Interviewer: The target is a pyridoxal phosphate homeostasis protein from a Hydrogenedentes bacterium: MKMTNKENIKKNLEVIKEKIENARKKSGITEQEITIVAVTKTATIEDVQIVYDLGIRHFGENRIELALEKIKNSPADTQWHMIGTIQRKKIPLILQNCKFVDSVDRVEVAETIQKRITKDNLEKIPILIQLNISGEETKHGFSLSEFEEIYEKIKKFDTLYIRGLMTIAPINANEKVLRQIFGTMRNIAEKYQLKTLSMGMSDDYEIAIEEGATEIRLGRAIFR

The starting nanobody is: QVQLVESGGGLVQPGGSLRLSCAASGFILSNYDLYWVRQAPGKGPEWLSHMMGGPGLKKYTDSVKGRFTISRDNAKNTLYLQMNSLKPDDTAVYYCVAQTNGYLSKEYWGQGTQVTVSS

This is the structural model for those sequences.
């Protein structure tokens, strides 16, 4: 007999819960709290309802224009994160539909958000600054060397609340490389007193948690 | 033990104002995502306002924006909803909700307080 989609997702979340708890113990951070951001790019509206019923409240989408039906049909207590590359022309749509913007990777993106919130008299929005620690030229995010300068620029925008940092580790990075990247993110967050570290995805979230992640972004691990 | 207790409801004429309170015990209110929800007879719940845990950033549904204000007093561990320019359509039982932190969330609901807007 074939397992239902709901039964499969529930089983996957039980596995994820156990792995989170094991990684939290290894971290040595006694008050570390972990938020799962369910990545819904391949999930249906039904899939969103299933994980919501199991206790997920945070959801992430890469392309806001493709997420609108899911957001419209989601319960009102869901919290949607923009986690993909931001096109400036889509910022009005992002601000209308997302409670979080986790992928600020250019000063002009932050500036456009500031201008739009001011123009429309909207509420402040929480953001994460995306860093590219590995130095991959094809990856989005600010380099480590430019962070101090761009942080001071973005901090001056009074419609943005810098809640923390985000990064995406390289594909196929080994454990040593992952710990160096995630450890660097933790050190920066501590230096700037930033509480949120969004790092770790389906293949590396256990190591990310051990290195101090507070948010993990899971798609395949939940829905496959 | 986590507990939320709403108060401040009552009968008010259209155009009037009320301030609802939600007193929390057993947890620190400012650490949680907080909501006001109302339910009118024969209708589903309407989630009116959200206050983000920590910094307290606020959002409102269109039906109450500009008329209702969510706020929090950390010293009293109490959430508030200031309701102005009340309309008959605002008649409902009003609940506060605390959404817990962690990878899976639970939501704790108060008992509700009745608001009736009638001439």
């Amino acid at each position: 007999m074939k397992m239902t989609n709901k039964e499969n997702i529930k089983k996957n979340l039980e596995v994820i819960k156990e792995k989170i708890e094991n990684a939290r113990k290894k971290s040595g951070i006694t008050e570390q709290e972990i938020t799962i951001v369910a990545v819904t790019k391949t999930a249906t509206i039904e899939d969103v309802q299933i994980v919501y019923d199991l206790g997920i409240r945070h959801f992430g989408e890469n392309r806001i224009e493709l997420a609108l039906e899911k957001i419209k049909n989601s319960p009102a207590d869901t919290q949607w994160h923009m986690i993909g590359t931001i096109q400036r022309k889509k910022i009005p749509l992002i601000l209308q539909n997302c409670k979080f913007v986790d992928s600020v990777d250019r000063v002009e993106v932050a500036e456009t958000i500031q201008k739009r919130i001011t123009k429309d008299n909207l509420e402040k929005i929480p953001i994460l600054i995306q860093l590219n620690i590995s130095g991959e030229e094809t990856k989005h995010g600010f380099s480590l060397s430019e962070f101090e300068e761009i942080y001071e620029k973005i901090k001056k925008f009074d419609t943005l609340y810098i809640r923390g940092l985000m990064t995406i580790a390289p594909i196929n990075a080994n454990e040593k490389v992952l710990r160096q990247i995630f450890g660097t993110m933790r050190n920066i967050a501590e230096k700037y007193q930033l509480k949120t570290l969004s790092m770790g995805m389906s293949d590396d979230y256990e190591i990310a948690i051990e290195e101090g992640a507070t948010e993990i972004r899971l798609g395949r691990a939940i829905f496959r | 033990q986590v507990q939320l207790v709403e108060s401040g409801g009552g009968l008010v004429q259209p155009g009037g104002s009320l301030r609802l309170s939600c007193a929390a015990s057993g947890f620190i209110l400012s650490n949680y995502d907080l909501y006001w929800v109302r339910q009118a007879p024969g209708k589903g719940p309407e989630w009116l306002s959200h206050m983000m845990g920590g910094p307290g950033l606020k959002k409102y549904t269109d039906s109450v924006k500009g008329r209702f204000t969510i706020s929090r007093d950390n010293a009293k561990n109490t959430l508030y909803l200031q309701m102005n320019s009340l309309k008959p359509d605002d008649t409902a039982v009003y609940y506060c909700v605390a959404q817990t932190n962690g990878y899976l969330s639970k939501e704790y609901w108060g008992q509700g307080t009745q608001v009736t807007v009638s001439s």

How does it sit?

Designer: All structures and outcomes here are computed, and none has experimental support. Numbering is sequential along each chain, without an antibody scheme. In CDR3, Tyr103 lies against the target's Lys17, Ile20, Glu21 and Ile36, with Leu104 and Ser105 at its Gly55. The binder's Asp33, Tyr35, Trp47, Gln99 and Glu107 gather around target Arg57, Asp77 and Gln79, while CDR2 covers target Lys99, Pro126 and Tyr161.

Interviewer: What happens with Y35A and Y103I?

Designer: Computed binding goes down sharply, and no reliable pose emerges. Alanine cannot reproduce Tyr35's hydrogen bond to the target's Asp77 backbone, nor isoleucine Tyr103's bond to target Glu21. Either loss could matter.

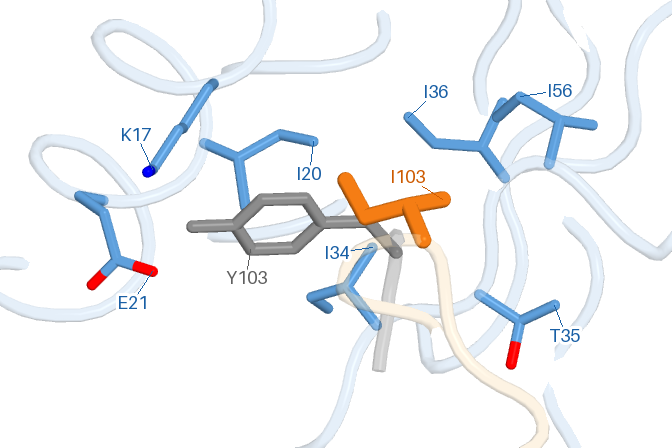
Y103I overlaid on the earlier pose near Lys17, Ile20 and Glu21, with the old side chain gray, the new one orange and target residues blue. Dashes in these pictures mark polar contacts in a single prediction; the description keeps to bonds found in a majority of the models.

Interviewer: And L104D with S105G?

Designer: That candidate ranks far worse, with its placement uncertain. Aspartate puts charge where leucine touched the target's Gly55 and Ile56, and glycine may loosen the backbone that bonded to Gly55.

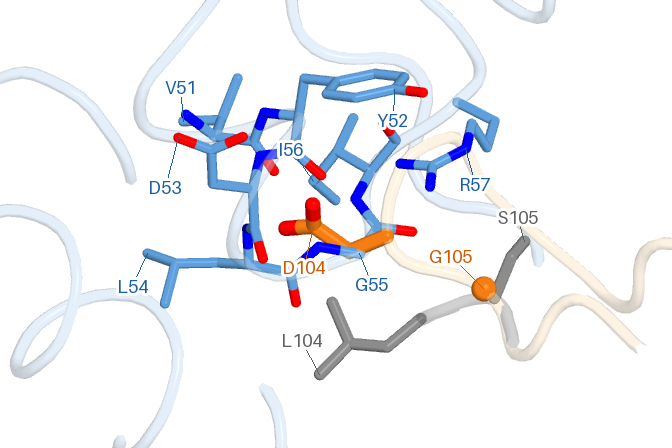
L104D and S105G overlaid on the earlier pose beside target Gly55 and Ile56.

Interviewer: What about N101Q, Y103M and L104W?

Designer: The modelled interface deteriorates. Gln101 loses asparagine's hydrogen bond to target Glu33. Met103 keeps the backbone bond to target Ile34 but gives up Lys17 and Glu21. Trp104 reaches the target's Leu13 and Lys17 while leaving Gly55, apparently too little compensation.

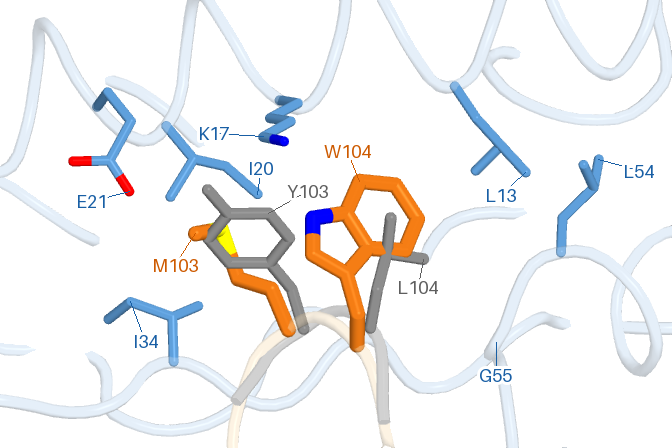
Y103M and L104W near target Leu13, Lys17 and Ile20.

Interviewer: How do Q99E and L104Y fare?

Designer: The predicted effect is strongly negative, leaving no dependable pose. Glutamate cannot donate hydrogen bonds as Gln99 could near target Asp77 and Gln79, and tyrosine may fit leucine's place poorly. The starting sequence remains the working design.

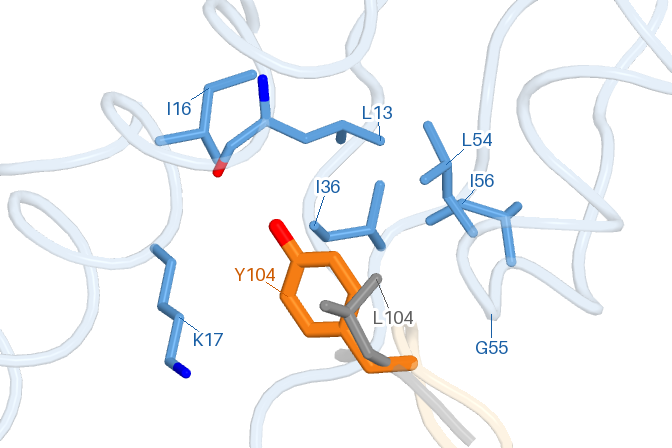
L104Y overlaid on the earlier pose near target Leu54, Gly55 and Ile56.

Interviewer: What do G53A and E107Q do?

Designer: Computed binding goes up, making this the working design. Glu107 formed a salt bridge with target Arg57 but sat near the similarly charged Asp77. Neutral glutamine hydrogen-bonds to Asp77 instead, plausibly relieving repulsion, although the binder's Gln99 loses its hydrogen bonds. Position 53 has no lasting contact either way, but could still contribute.

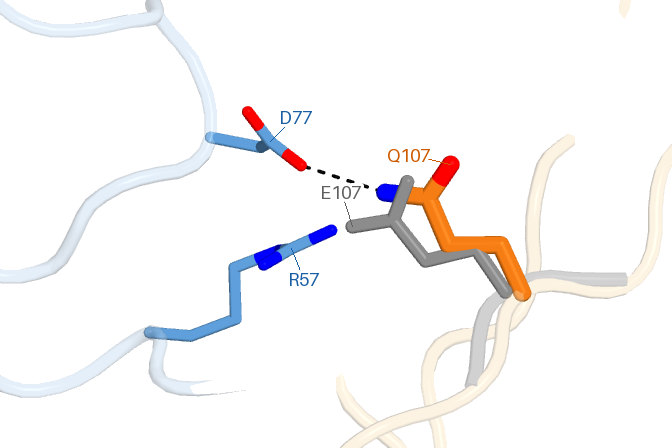
E107Q beside target Arg57 and Asp77.

Interviewer: From there, L57D and Y103W?

Designer: The candidate ranks much worse and has no trustworthy pose. The binder's Leu57 rested on target Lys124, Ile125, Pro126 and Tyr161, a largely nonpolar surface that probably suits aspartate badly. Tryptophan may also crowd position 103.

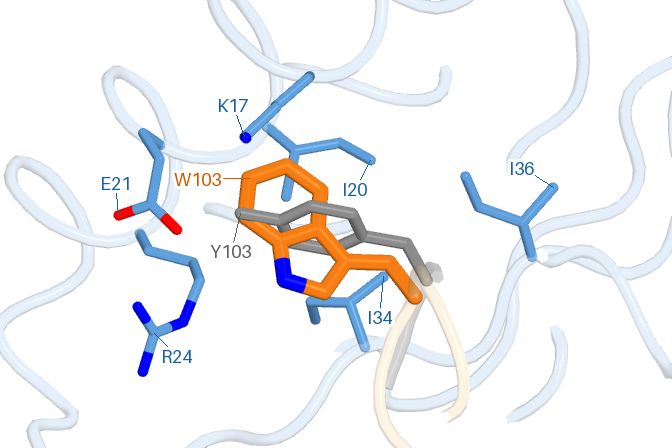
Y103W near target Lys17, Ile20 and Ile36.

Interviewer: Suppose S30D comes with Y103I?

Designer: The modelled interface improves, and both carry forward. Ile103 leaves target Lys17 but keeps Ile20, Ile36 and the backbone bond to Ile34, so a ring seems unnecessary. Position 30 stays out of steady contact, and the contacts don't explain the gain. In hindsight, Y35A looks the likelier problem in the first candidate.

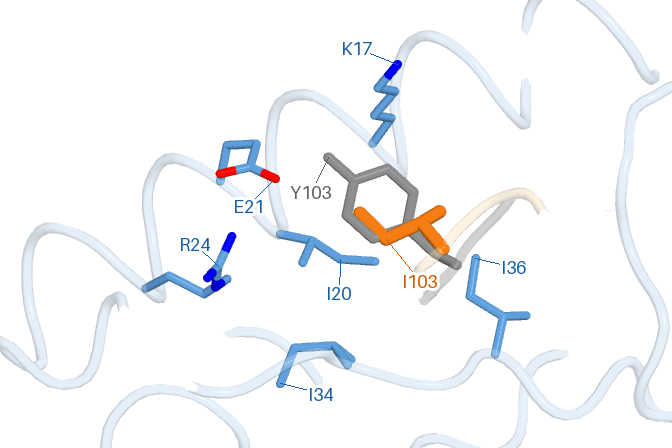
Y103I beside target Ile20, Ile34 and Ile36.

Interviewer: What comes of D33L and I103F?

Designer: Computed binding goes down steeply, even though Phe103 adds contact with target Lys17. Leu33 touches target Gln79 but cannot hydrogen-bond as aspartate did. The binder's Tyr35 picks up a bond to Gln79, while His50 loses its own to target Lys99. I suspect the disturbed polar network.

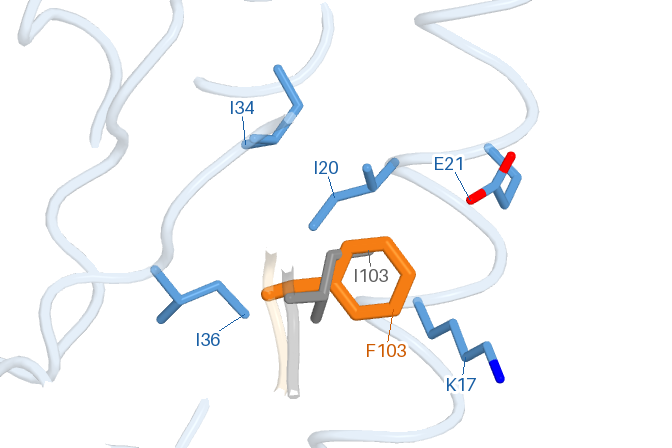
I103F near target Lys17, Ile20 and Ile36.

Interviewer: And L29I, K58T and Q99E together?

Designer: This ranks better and becomes the working design. Gln99 merely touched target Arg57, whereas glutamate forms a salt bridge with it, despite lying near the negative Asp77. Unlike the earlier Q99E candidate, this one retains Leu104 and has a neutral residue at 107, which may make the charge acceptable. Position 29 has no steady contact and 58 only grazes target Glu123, but neither can be ruled out.

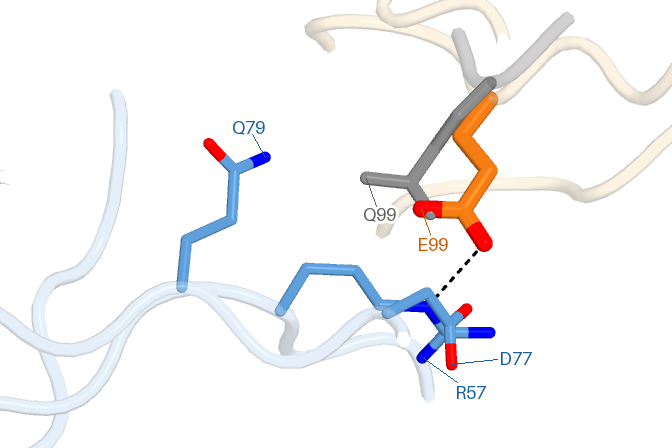
Q99E among target Arg57, Asp77 and Gln79.

Interviewer: How about Y35H with G102R?

Designer: The predicted effect is negative. The shorter histidine loses tyrosine's hold on target Asp77, and the binder's Asp33 stops bonding to Gln79. Arg102, like glycine, only brushes target Glu33 and Ile34. New contacts from Asn101 to the target's Thr35 and His58 apparently don't compensate.

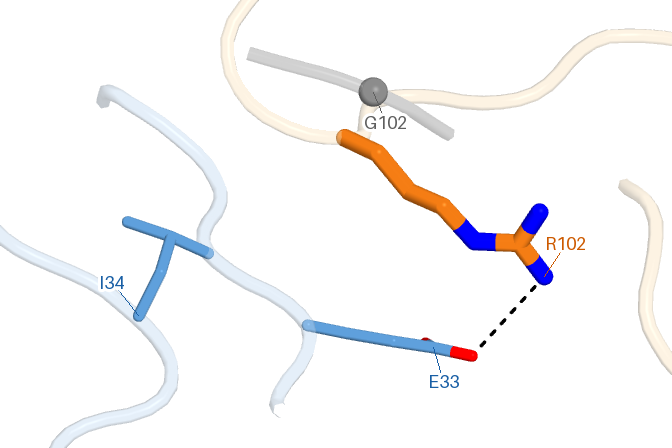
G102R near target Glu33 and Ile34.

Interviewer: What follows from Y35F, G102S and S105N?

Designer: The modelled interface deteriorates badly. Phe35, lacking the hydroxyl, lets go of target Asp77. Asn105 touches target Arg57 but loses the backbone bond to Gly55, and the binder's Leu104 loses its packing too. Ser102 remains peripheral. Two anchors go at once, so their shares are unclear.

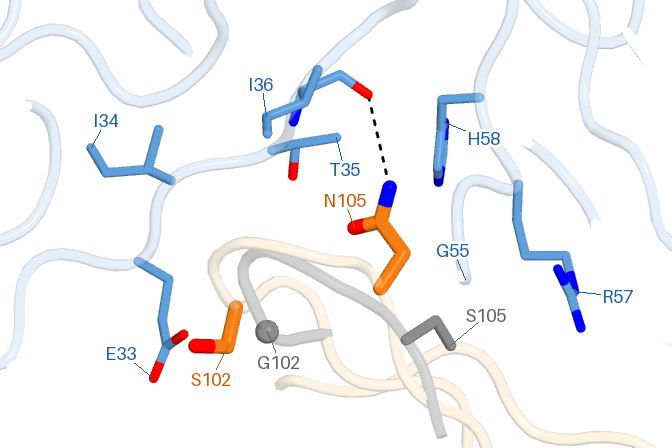
S105N and G102S near target Glu33, Ile34, Gly55 and Arg57.

Interviewer: Now M52L and I103L?

Designer: Computed binding goes down a long way, with no credible pose. Met52 lay on target Lys99 and Pro126, and Ile103 on Lys17, Ile20 and Ile36. Both replacements remain hydrophobic, which suggests that shape matters at one or both sites.

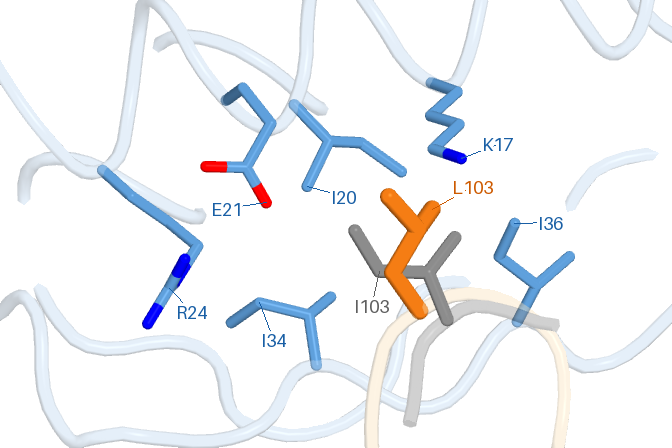
I103L near target Lys17, Ile20 and Ile36.

Interviewer: What about N101S and Q107E?

Designer: That ranks far worse, and the pose is unresolved. Asn101 was only skimming target Glu33, while Gln107 bonded to Asp77. The starting design accommodated Glu107, but now it joins the binder's Glu99, and two acids near Asp77 may be too many.

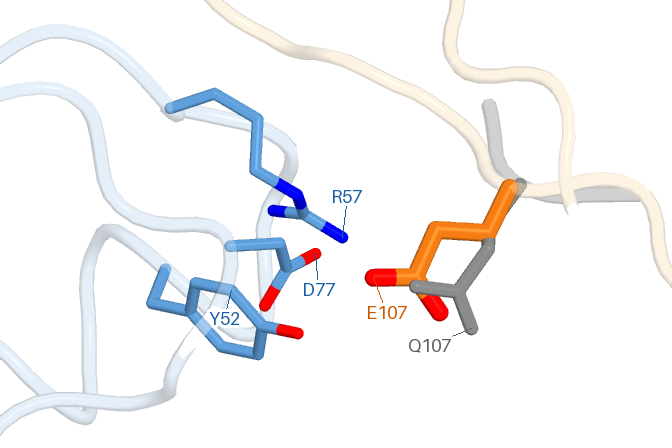
Q107E overlaid on the earlier pose beside target Arg57 and Asp77.

Interviewer: And L57I, S105D and Q107P?

Designer: The predicted effect is heavily negative, without a convincing pose. Isoleucine changes the shape presented to target Pro126 and Tyr161, aspartate brings charge beside Gly55, and proline cannot donate glutamine's hydrogen bond to Asp77. Any could be responsible.

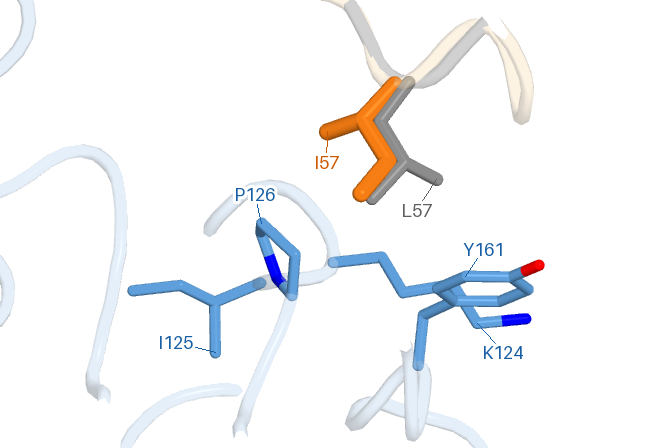
L57I overlaid on the earlier pose near target Lys124, Pro126 and Tyr161.

Interviewer: How does H50F with L57F turn out?

Designer: The modelled interface deteriorates greatly. Phe50 still touches target Gln79 and Lys99 but lacks histidine's hydrogen bond to the lysine. Phe57 keeps target Lys124 and Tyr161 yet loses Pro126. The binder's Met52 also shifts from Lys99 to Phe100, suggesting the rings disturb CDR2's fit.

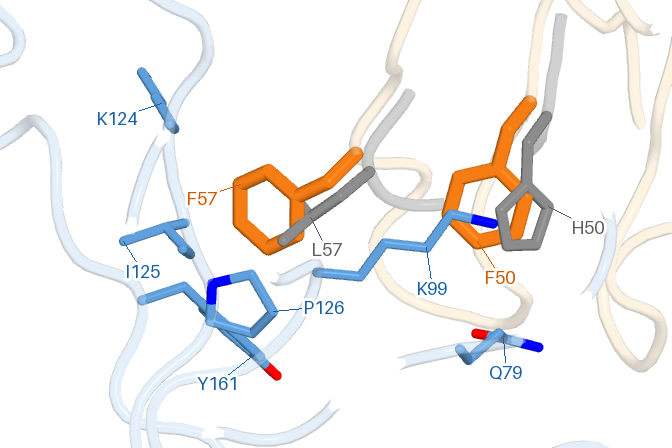
L57F and H50F near target Gln79, Lys99, Pro126 and Tyr161.

Interviewer: What do L57Y and L104Y give?

Designer: They rank much worse, and the placement is unreliable. Tyrosines replace the leucines that met target Pro126 and Tyr161 at one end and Gly55 and Ile56 at the other. A flat, polar-tipped ring may suit one or both sites poorly.

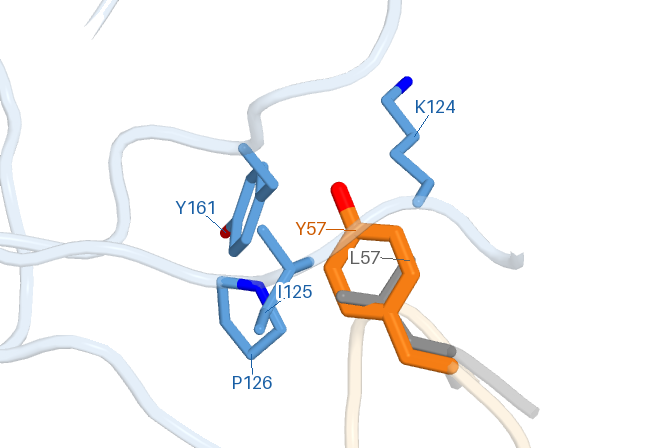
L57Y near target Lys124, Pro126 and Tyr161.

Interviewer: Which design is best overall?

Designer: The one carrying L29I, S30D, G53A, K58T, Q99E, Y103I and E107Q: QVQLVESGGGLVQPGGSLRLSCAASGFIIDNYDLYWVRQAPGKGPEWLSHMMAGPGLTKYTDSVKGRFTISRDNAKNTLYLQMNSLKPDDTAVYYCVAETNGILSKQYWGQGTQVTVSS

It ranks far better than the start, with a confidently predicted interface. Its Lys59, Tyr60 and Lys65 also engage target Glu123, the last through a salt bridge.

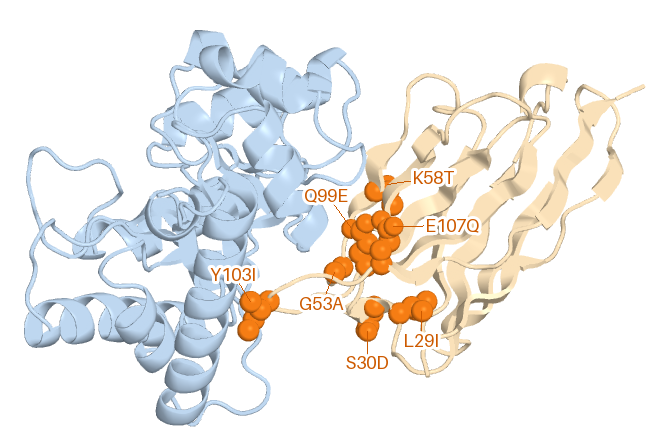
The final complex, with the target pale blue, the binder pale orange and side chains that differ from the start as orange spheres.

Interviewer: So what does this target want from a binder?

Designer: Mutations always came in groups, so single-position lessons are inferences. The predictions favor nonpolar packing on either side of a polar center. On one side, binder Ile103 meets target Ile20 and Ile36, while Leu104 and the Ser105 backbone hold Gly55. On the other, binder Met52 and Leu57 cover target Pro126. Between them, keep the hydrogen bonds from the binder's Asp33, Tyr35 and His50 to target Gln79, Asp77 and Lys99, respectively. Offer target Arg57 one acid, at 99, with a neutral donor at 107 for Asp77.

The predictions argue against acids at both 99 and 107, against removing those polar groups, and against charges or rings at binder positions 57 and 104. Even swaps between leucine and isoleucine deserve caution.